The target surface that this binder covers is mostly helical, with a few loop residues, and mixes aromatic and aliphatic side chains with polar and positively charged ones. It belongs to a HEPN domain-containing protein from Thermoprotei, and the binder is a 90-residue minibinder that meets it with two helices.

Target sequence: MAEYLKENAIDFFNNAKDNLSKGKYNLAMFSLEQALQLSLKYTLYQLTGTFEKTHDVKRLMKQVIEITKNKELERIMNEQNVLLDLIEQSYITARYLPYKYEENTVEKALKVVEEILHVLGII

Starting binder: MSQFEFEVRVEVHVFELMLQVLELFKDGEISPEVKRKLFQKLKEIEDNSDNLEKTKEAVQSFLDYLEENGVEPSEEMKTIISRLQELINQ

Predicted starting complex, target first:
Amino acid sequence: MAEYLKENAIDFFNNAKDNLSKGKYNLAMFSLEQALQLSLKYTLYQLTGTFEKTHDVKRLMKQVIEITKNKELERIMNEQNVLLDLIEQSYITARYLPYKYEENTVEKALKVVEEILHVLGII
Amino acid sequence: MSQFEFEVRVEVHVFELMLQVLELFKDGEISPEVKRKLFQKLKEIEDNSDNLEKTKEAVQSFLDYLEENGVEPSEEMKTIISRLQELINQ
Repeated sequence: MAEYLKENAIDFFNNAKDNLSKGKYNLAMFSLEQALQLSLKYTLYQLTGTFEKTHDVKRLMKQVIEITKNKELERIMNEQNVLLDLIEQSYITARYLPYKYEENTVEKALKVVEEILHVLGII
Repeated sequence: MSQFEFEVRVEVHVFELMLQVLELFKDGEISPEVKRKLFQKLKEIEDNSDNLEKTKEAVQSFLDYLEENGVEPSEEMKTIISRLQELINQ
């Protein structure tokens, strides 16, 4: 069952790469947020048997950091705080505002999400 | 299927549908207002996933909105809708 979360997280990550390659930057950002959200929920489920039903990626990541004391995740949170905020906000932006994400922004977001997923053991 | 697993599967299907709505908007098939309303309907499905009857009502409200506003679902969207309907009617 947890594998369903993990498989879908990977699918959204791959979808984000595909959308980036096609110049669909807003869709790529949305897919990256979903990939990260599901990866963190999977991780919390494996650690505790449940997770909070929220879209707040930074809140979920803080919960993983607090439980695991993972230094790499803590470093990423501290170094990439602004980019993580942007990824988290892409869910809201997709609903209400025209998309204006630039390629460079999405490329940086993809690298950060990829790094996090690697640290979590997803990929 | 446990209640937790049901809620997770509903959440994933809602995410999949949200992505398809963004695709329709990007392709010029729906207005910003219709996109916003469709997202609102999809969030209502997710928010009610702890109650099967409310989930069914929210799914129907989403489907009714599509029909009433002449929104033609993509083939991918139809597939996801079918899977969601199977899930709630299991």

Every structure and outcome here is a computed view of the interface, not a laboratory measurement. Each step makes one or more mutations in the incumbent, the best design so far, and is judged against it. Mutated residues always belong to the binder.

## Step 1: Leu22 to Ile

Leu22, on helix 1, rests against the target's Leu27, Phe30 and Ala94. Carrying Ile here, the binder is predicted to bind less well than the starting design, which remains the incumbent. The variant has no reliable pose to inspect. Ile is as hydrophobic as Leu but branches nearer the backbone, which may suit the helix or this patch less well.

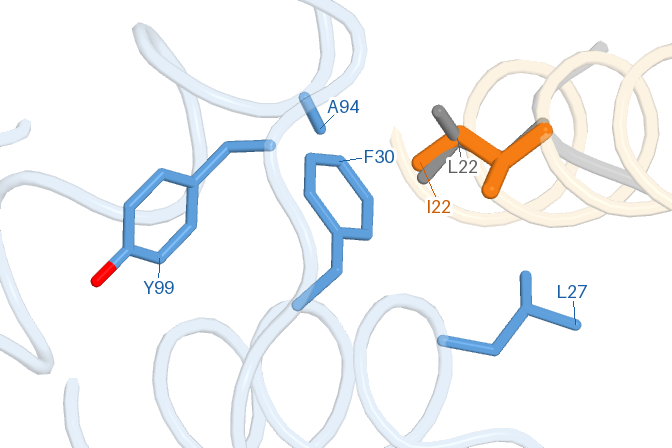
Leu22 to Ile, with the old side chain in gray, the new one in orange and the target's Leu27, Phe30, Ala94 and Tyr99 in blue. In every panel, a dashed line is a polar contact in that particular model; only those that persist from model to model count as bonds in the text.

## Step 2: Met18 to Trp

Met18, on helix 1, lies against the target's Phe30 and Tyr91. For this binder, Trp is predicted to hinder binding severely, and it is dropped. The complex cannot be modelled with confidence. A rigid indole probably does not fit where a slim, flexible Met does.

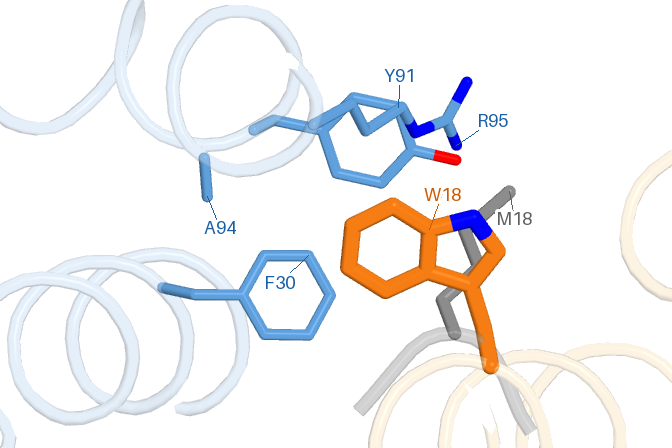
Met18 to Trp, beside the target's Phe30, Tyr91, Ala94 and Arg95.

## Step 3: Glu11 to Trp

Glu11, on helix 1, forms a salt bridge with the target's Lys41. The expected effect of Trp on affinity is strongly detrimental, so Glu stays. No dependable pose emerges, and the cause could be the lost charge pair, the added bulk or both.

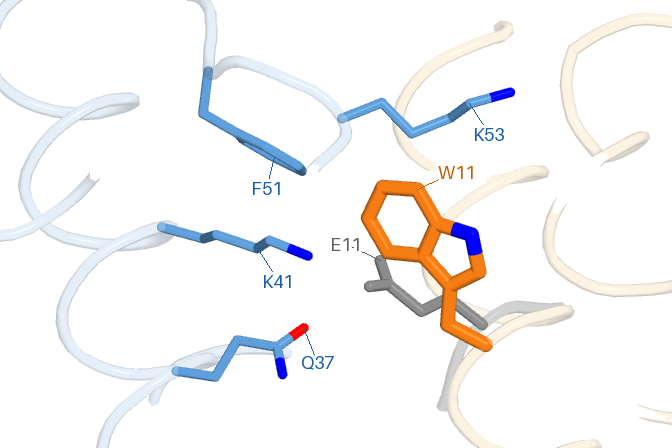
Glu11 to Trp, near the target's Gln37, Lys41, Phe51 and Lys53.

## Step 4: Glu7 to Gln, Glu16 to Gln, Phe39 to Ile

On helix 1, Glu7 pairs with the target's Lys53, and Glu16 grazes its Asn8 and Phe12. On helix 2, Phe39 contacts the target's Phe30, Ala94 and Arg95. In the prediction, these mutations together appear highly favorable to binding, and the variant becomes the incumbent.

Gln7 now hydrogen bonds to Lys53, Gln16 hydrogen bonds to Asn8 and leans on Phe12, and Ile39 sits against the target's Arg95 and Tyr96. Elsewhere, the binder's His13 gains a hydrogen bond to target Tyr4, its Leu19 reaches Phe12, and its Met18 trades target Tyr91 for Arg95. The binder's Val8 leaves Tyr4, and its Lys35 loses a hydrogen bond to the backbone of Ala94. The helices may be settling into a better fit, but no single mutation can be credited.

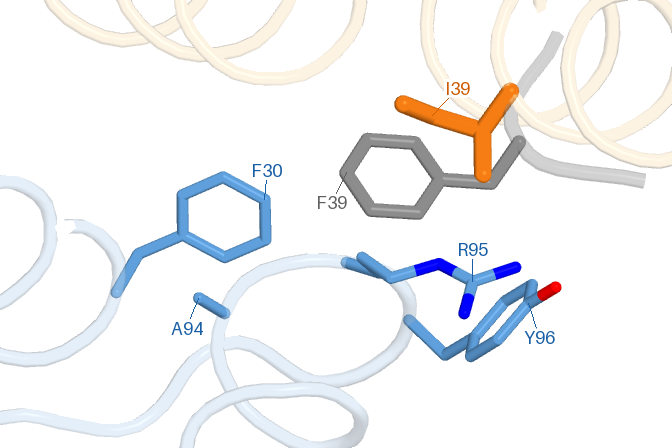
Phe39 to Ile, with the target's Phe30, Ala94, Arg95 and Tyr96.

## Step 5: Phe15 to Leu, Ile39 to Arg, Glu46 to Pro

Phe15, on helix 1, nestles among the target's Phe12, Gln34, Gln37, His55 and Tyr91. On helix 2, Ile39 touches target Arg95 and Tyr96, and Glu46 hydrogen bonds to His55. For predicted binding, the combination is very harmful, and it is set aside.

The binder can no longer be placed reliably, and each mutation is a suspect. Leu fills less space than Phe, Arg brings positive charge toward Arg95, and Pro tends to break helices.

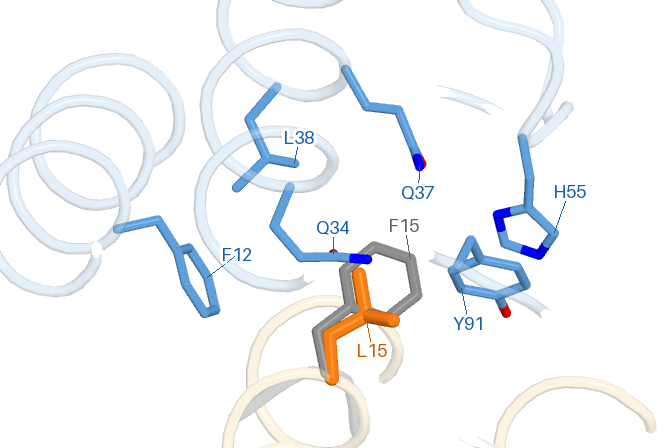
Phe15 to Leu, laid onto the incumbent's pose among the target's Phe12, Gln34, Gln37, Leu38, His55 and Tyr91.

## Step 6: Leu22 to Phe

Leu22 still sits on the target's Leu27, Phe30 and Ala94. With Phe in its place, computed binding is greatly impaired, and the incumbent stands. The ring keeps those neighbors and adds target Arg95, so the contacts do not explain the loss. It may simply be too bulky to sit comfortably.

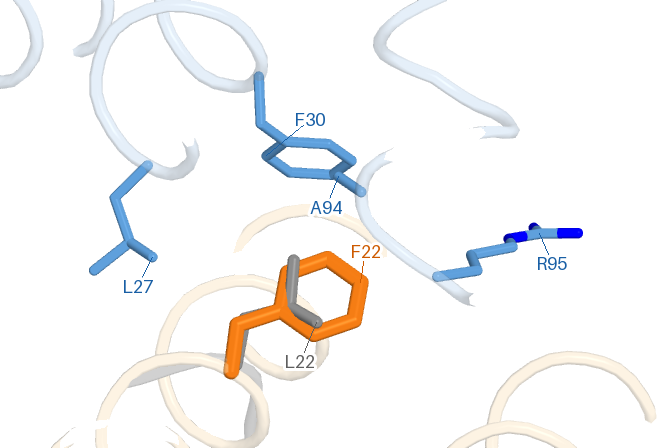
Leu22 to Phe, against the target's Leu27, Phe30, Ala94 and Arg95.

## Step 7: Phe4 to Glu, Gln16 to Lys, Leu22 to Met

Phe4, early in helix 1, contacts the target's Met1, Tyr45, Phe51 and Lys53. Gln16 meets target Asn8 and Phe12, and Leu22 meets target Leu27, Phe30 and Ala94. For this binder, the set is predicted to be roughly binding-neutral, and it is not carried forward.

Lys16 and Met22 keep their predecessors' contacts, while Glu4 touches Met1 and hydrogen bonds to target Thr50. Among other shifts, the binder's Glu46 gains a hydrogen bond to target Tyr91, and its Asp27 loses a salt bridge to target Lys24. Gains and losses may be cancelling.

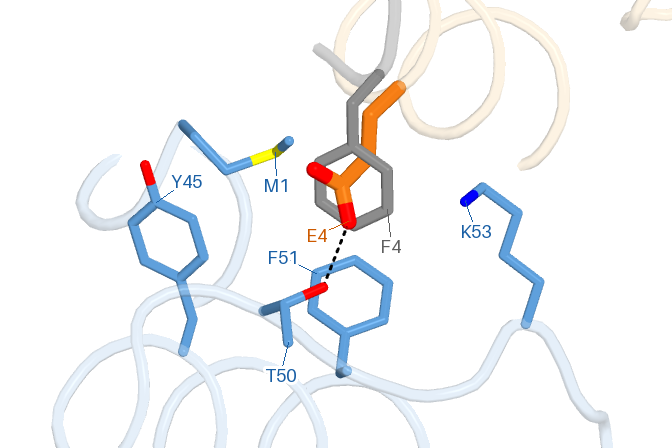
Phe4 to Glu, with the target's Met1, Tyr45, Thr50, Phe51 and Lys53.

## Step 8: Val8 to Tyr, Val12 to Phe, Leu19 to Trp

Along helix 1, Val8 touches the target's Met1, Leu5 and Phe51, Val12 its Tyr4, Asn8 and Leu38, and Leu19 its Phe12, Leu27 and Phe30. Placed in the incumbent, these mutations seem very unfavorable to modelled binding, and none is kept. There is no trustworthy pose. Three larger rings on an already packed face could hold the helix away from the target.

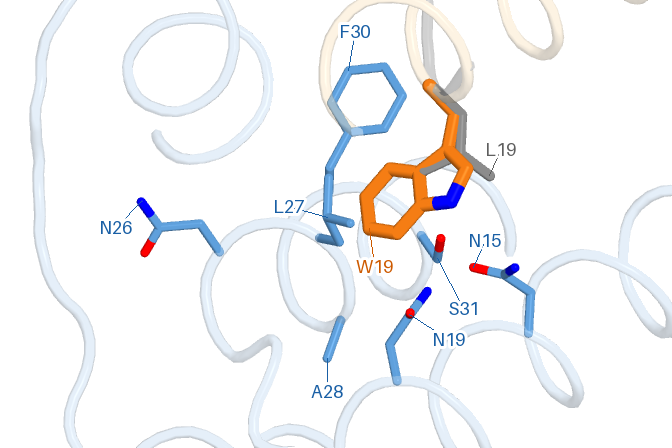
Leu19 to Trp, laid onto the incumbent's pose near the target's Asn15, Asn19, Leu27, Phe30 and Ser31.

## Step 9: Leu19 to Met, Leu22 to Glu, Glu46 to Leu

Leu19 and Leu22 share the target's Leu27 and Phe30, while Glu46 hydrogen bonds to its His55. For binding to the target, this trio is predicted to do great harm, and the incumbent holds. The pose is uncertain. Putting a charge on a hydrophobic patch and removing the partner of His55 are both plausible costs, which this step cannot separate.

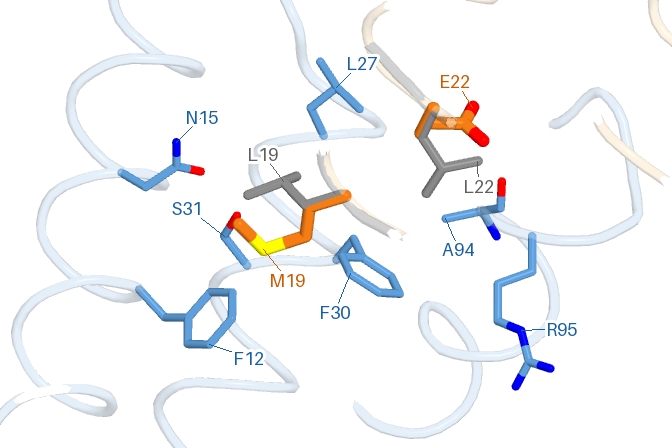
Leu19 to Met and Leu22 to Glu, laid onto the incumbent's pose by the target's Phe12, Leu27, Phe30 and Ala94.

## Step 10: Leu22 to Met

Leu22, on the target's Leu27, Phe30 and Ala94, now changes to Met on its own. Carrying it, the binder is essentially unchanged in predicted binding, so Leu stays. Met touches the same residues, and the binder's Glu46 gains a hydrogen bond to target Tyr91. A flexible, unbranched chain can probably mimic Leu here in a way that Ile and Phe cannot.

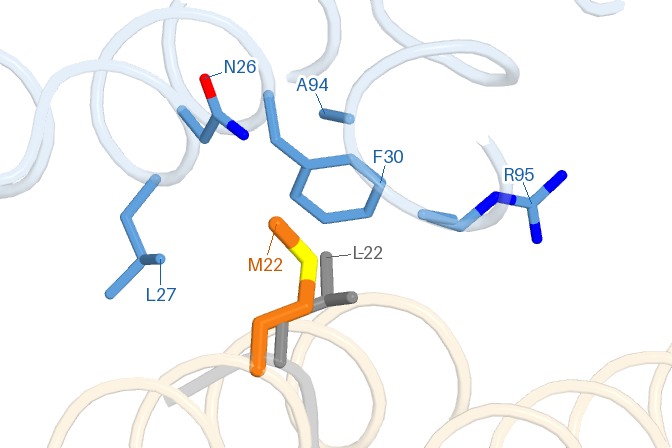
Leu22 to Met, beside the target's Asn26, Leu27, Phe30, Ala94 and Arg95.

## Step 11: Asp27 to Glu

Asp27, late in helix 1, forms a salt bridge with the target's Lys24. For this binder, Glu makes little difference to computed binding and is not adopted. The bridge persists, suggesting that either length of acidic side chain can reach the flexible lysine.

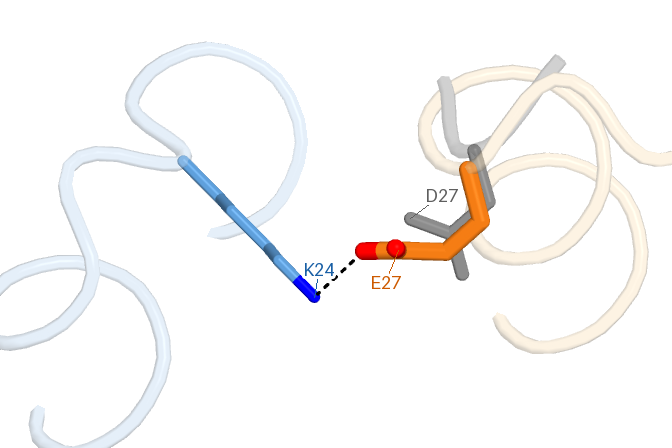
Asp27 to Glu, with the target's Lys24.

## Step 12: Gln7 to Ala, Asp27 to Thr, Glu46 to Ile

Gln7 and Glu46 hydrogen bond to the target's Lys53 and His55, respectively, and Asp27 pairs with its Lys24. The predicted effect on affinity is severely detrimental, and the variant is discarded. No pose is well supported. The replacements are poorly equipped to keep those polar links, whose combined loss may be the cause.

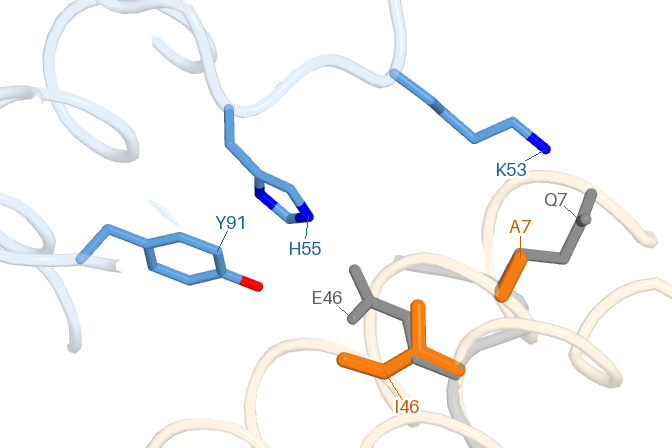
Glu46 to Ile and Gln7 to Ala, laid onto the incumbent's pose with the target's Lys53, His55 and Tyr91.

## Step 13: Phe4 to Val

Phe4 spans the target's Met1, Tyr45, Phe51 and Lys53. In the incumbent, Val appears highly unfavorable to predicted binding, and Phe is retained. Val only brushes Phe51, and the binder's His13, Gln16 and Leu22 lose contacts with target Tyr4, Phe12 and Ala94, respectively. Val is probably too short for this site, and it cannot offer a hydrogen bond as Glu does in step 7.

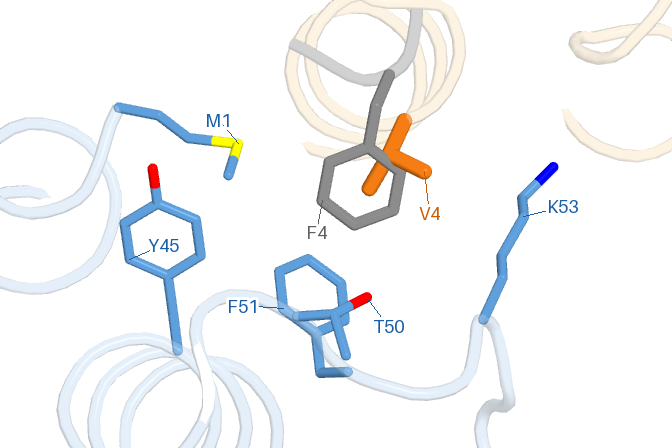
Phe4 to Val, near the target's Met1, Tyr45, Thr50, Phe51 and Lys53.

## Step 14: Lys43 to Asp

Lys43, on helix 2, makes only glancing contact with the target's Arg95 and Tyr96. For binding to the target, Asp is predicted to be beneficial, and this variant takes over as incumbent. Asp43 forms a salt bridge with Arg95. The gain likely comes from replacing a like charge near the arginine with an opposite one.

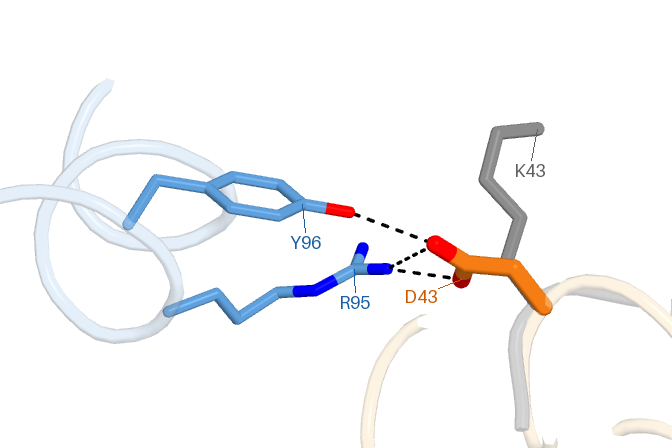
Lys43 to Asp, beside the target's Arg95 and Tyr96.

## Step 15: Phe4 to Met

In this incumbent, Phe4 lies against the target's Met1, Phe51 and Lys53. Carrying Met, the binder is impaired in modelled binding, so Phe stays. Met4 keeps Met1 and Phe51 but exchanges Lys53 for target Thr50. The binder's Val12 gains target Leu38, while its His13 loses the hydrogen bond to target Tyr4. Met may reach further than Val while supplying neither Phe's flat ring nor Glu's hydrogen bond.

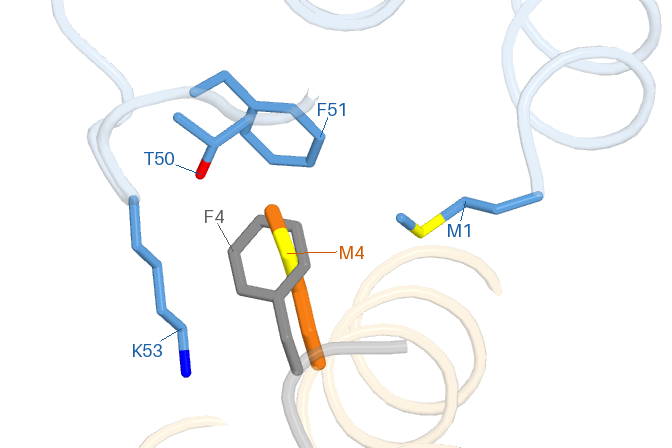
Phe4 to Met, with the target's Met1, Thr50, Phe51 and Lys53.

## Step 16: Lys26 to Asp

Lys26, on helix 1, rests on the target's Asn26 and Leu27. For this binder, Asp is predicted to help binding, and it is kept. Asp26 still touches Leu27 and adds a salt bridge to target Lys24. As in step 14, complementary charge is the likely reason.

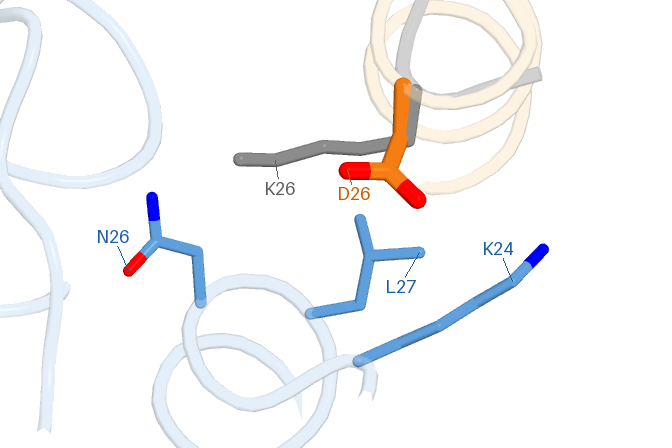
Lys26 to Asp, near the target's Lys24, Asn26 and Leu27.

## The overall best design

The best design comes from step 16: MSQFEFQVRVEVHVFQLMLQVLELFDDGEISPEVKRKLIQKLDEIEDNSDNLEKTKEAVQSFLDYLEENGVEPSEEMKTIISRLQELINQ

It carries Glu7 to Gln, Glu16 to Gln, Lys26 to Asp, Phe39 to Ile and Lys43 to Asp. Its interface is confidently modelled, and its predicted binding is far better than that of the starting design.

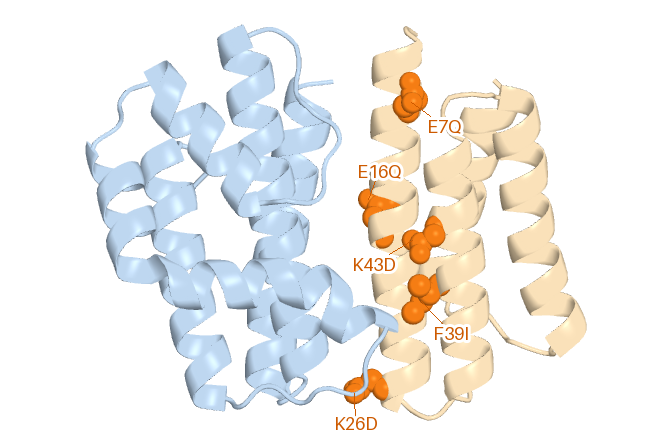
The whole final complex, with the target in pale blue, the binder in pale orange and side chains that differ from the start as orange spheres.

## What this target wants

The predictions favor a closely fitted hydrophobic stripe on helix 1. The binder's Phe4 and Val8 cover target Met1 and Phe51, its Val12 meets target Tyr4, and its Phe15, Met18, Leu19 and Leu22 cover the region around target Phe12 and Phe30. Position 22 accepts Leu or Met. Position 4 prefers Phe to Met or Val, with Glu tolerated in the one combination tried.

Around this stripe, they favor acidic binder residues facing the target's positive charges: Glu11 at Lys41, Asp26 and Asp27 (or Glu27) at Lys24, and Asp43 at Arg95. The binder's Gln7, Gln16 and Ile39 are supported only as a group, and Gln7 is not among the final contacts. Its Glu46, hydrogen bonded to target His55, looks worth keeping, although it is never mutated alone.

The predictions disfavor Lys at binder positions 26 and 43, Ile or Phe at 22, Trp at 11 or 18, crowding helix 1 with several new rings, and removing several polar contacts at once.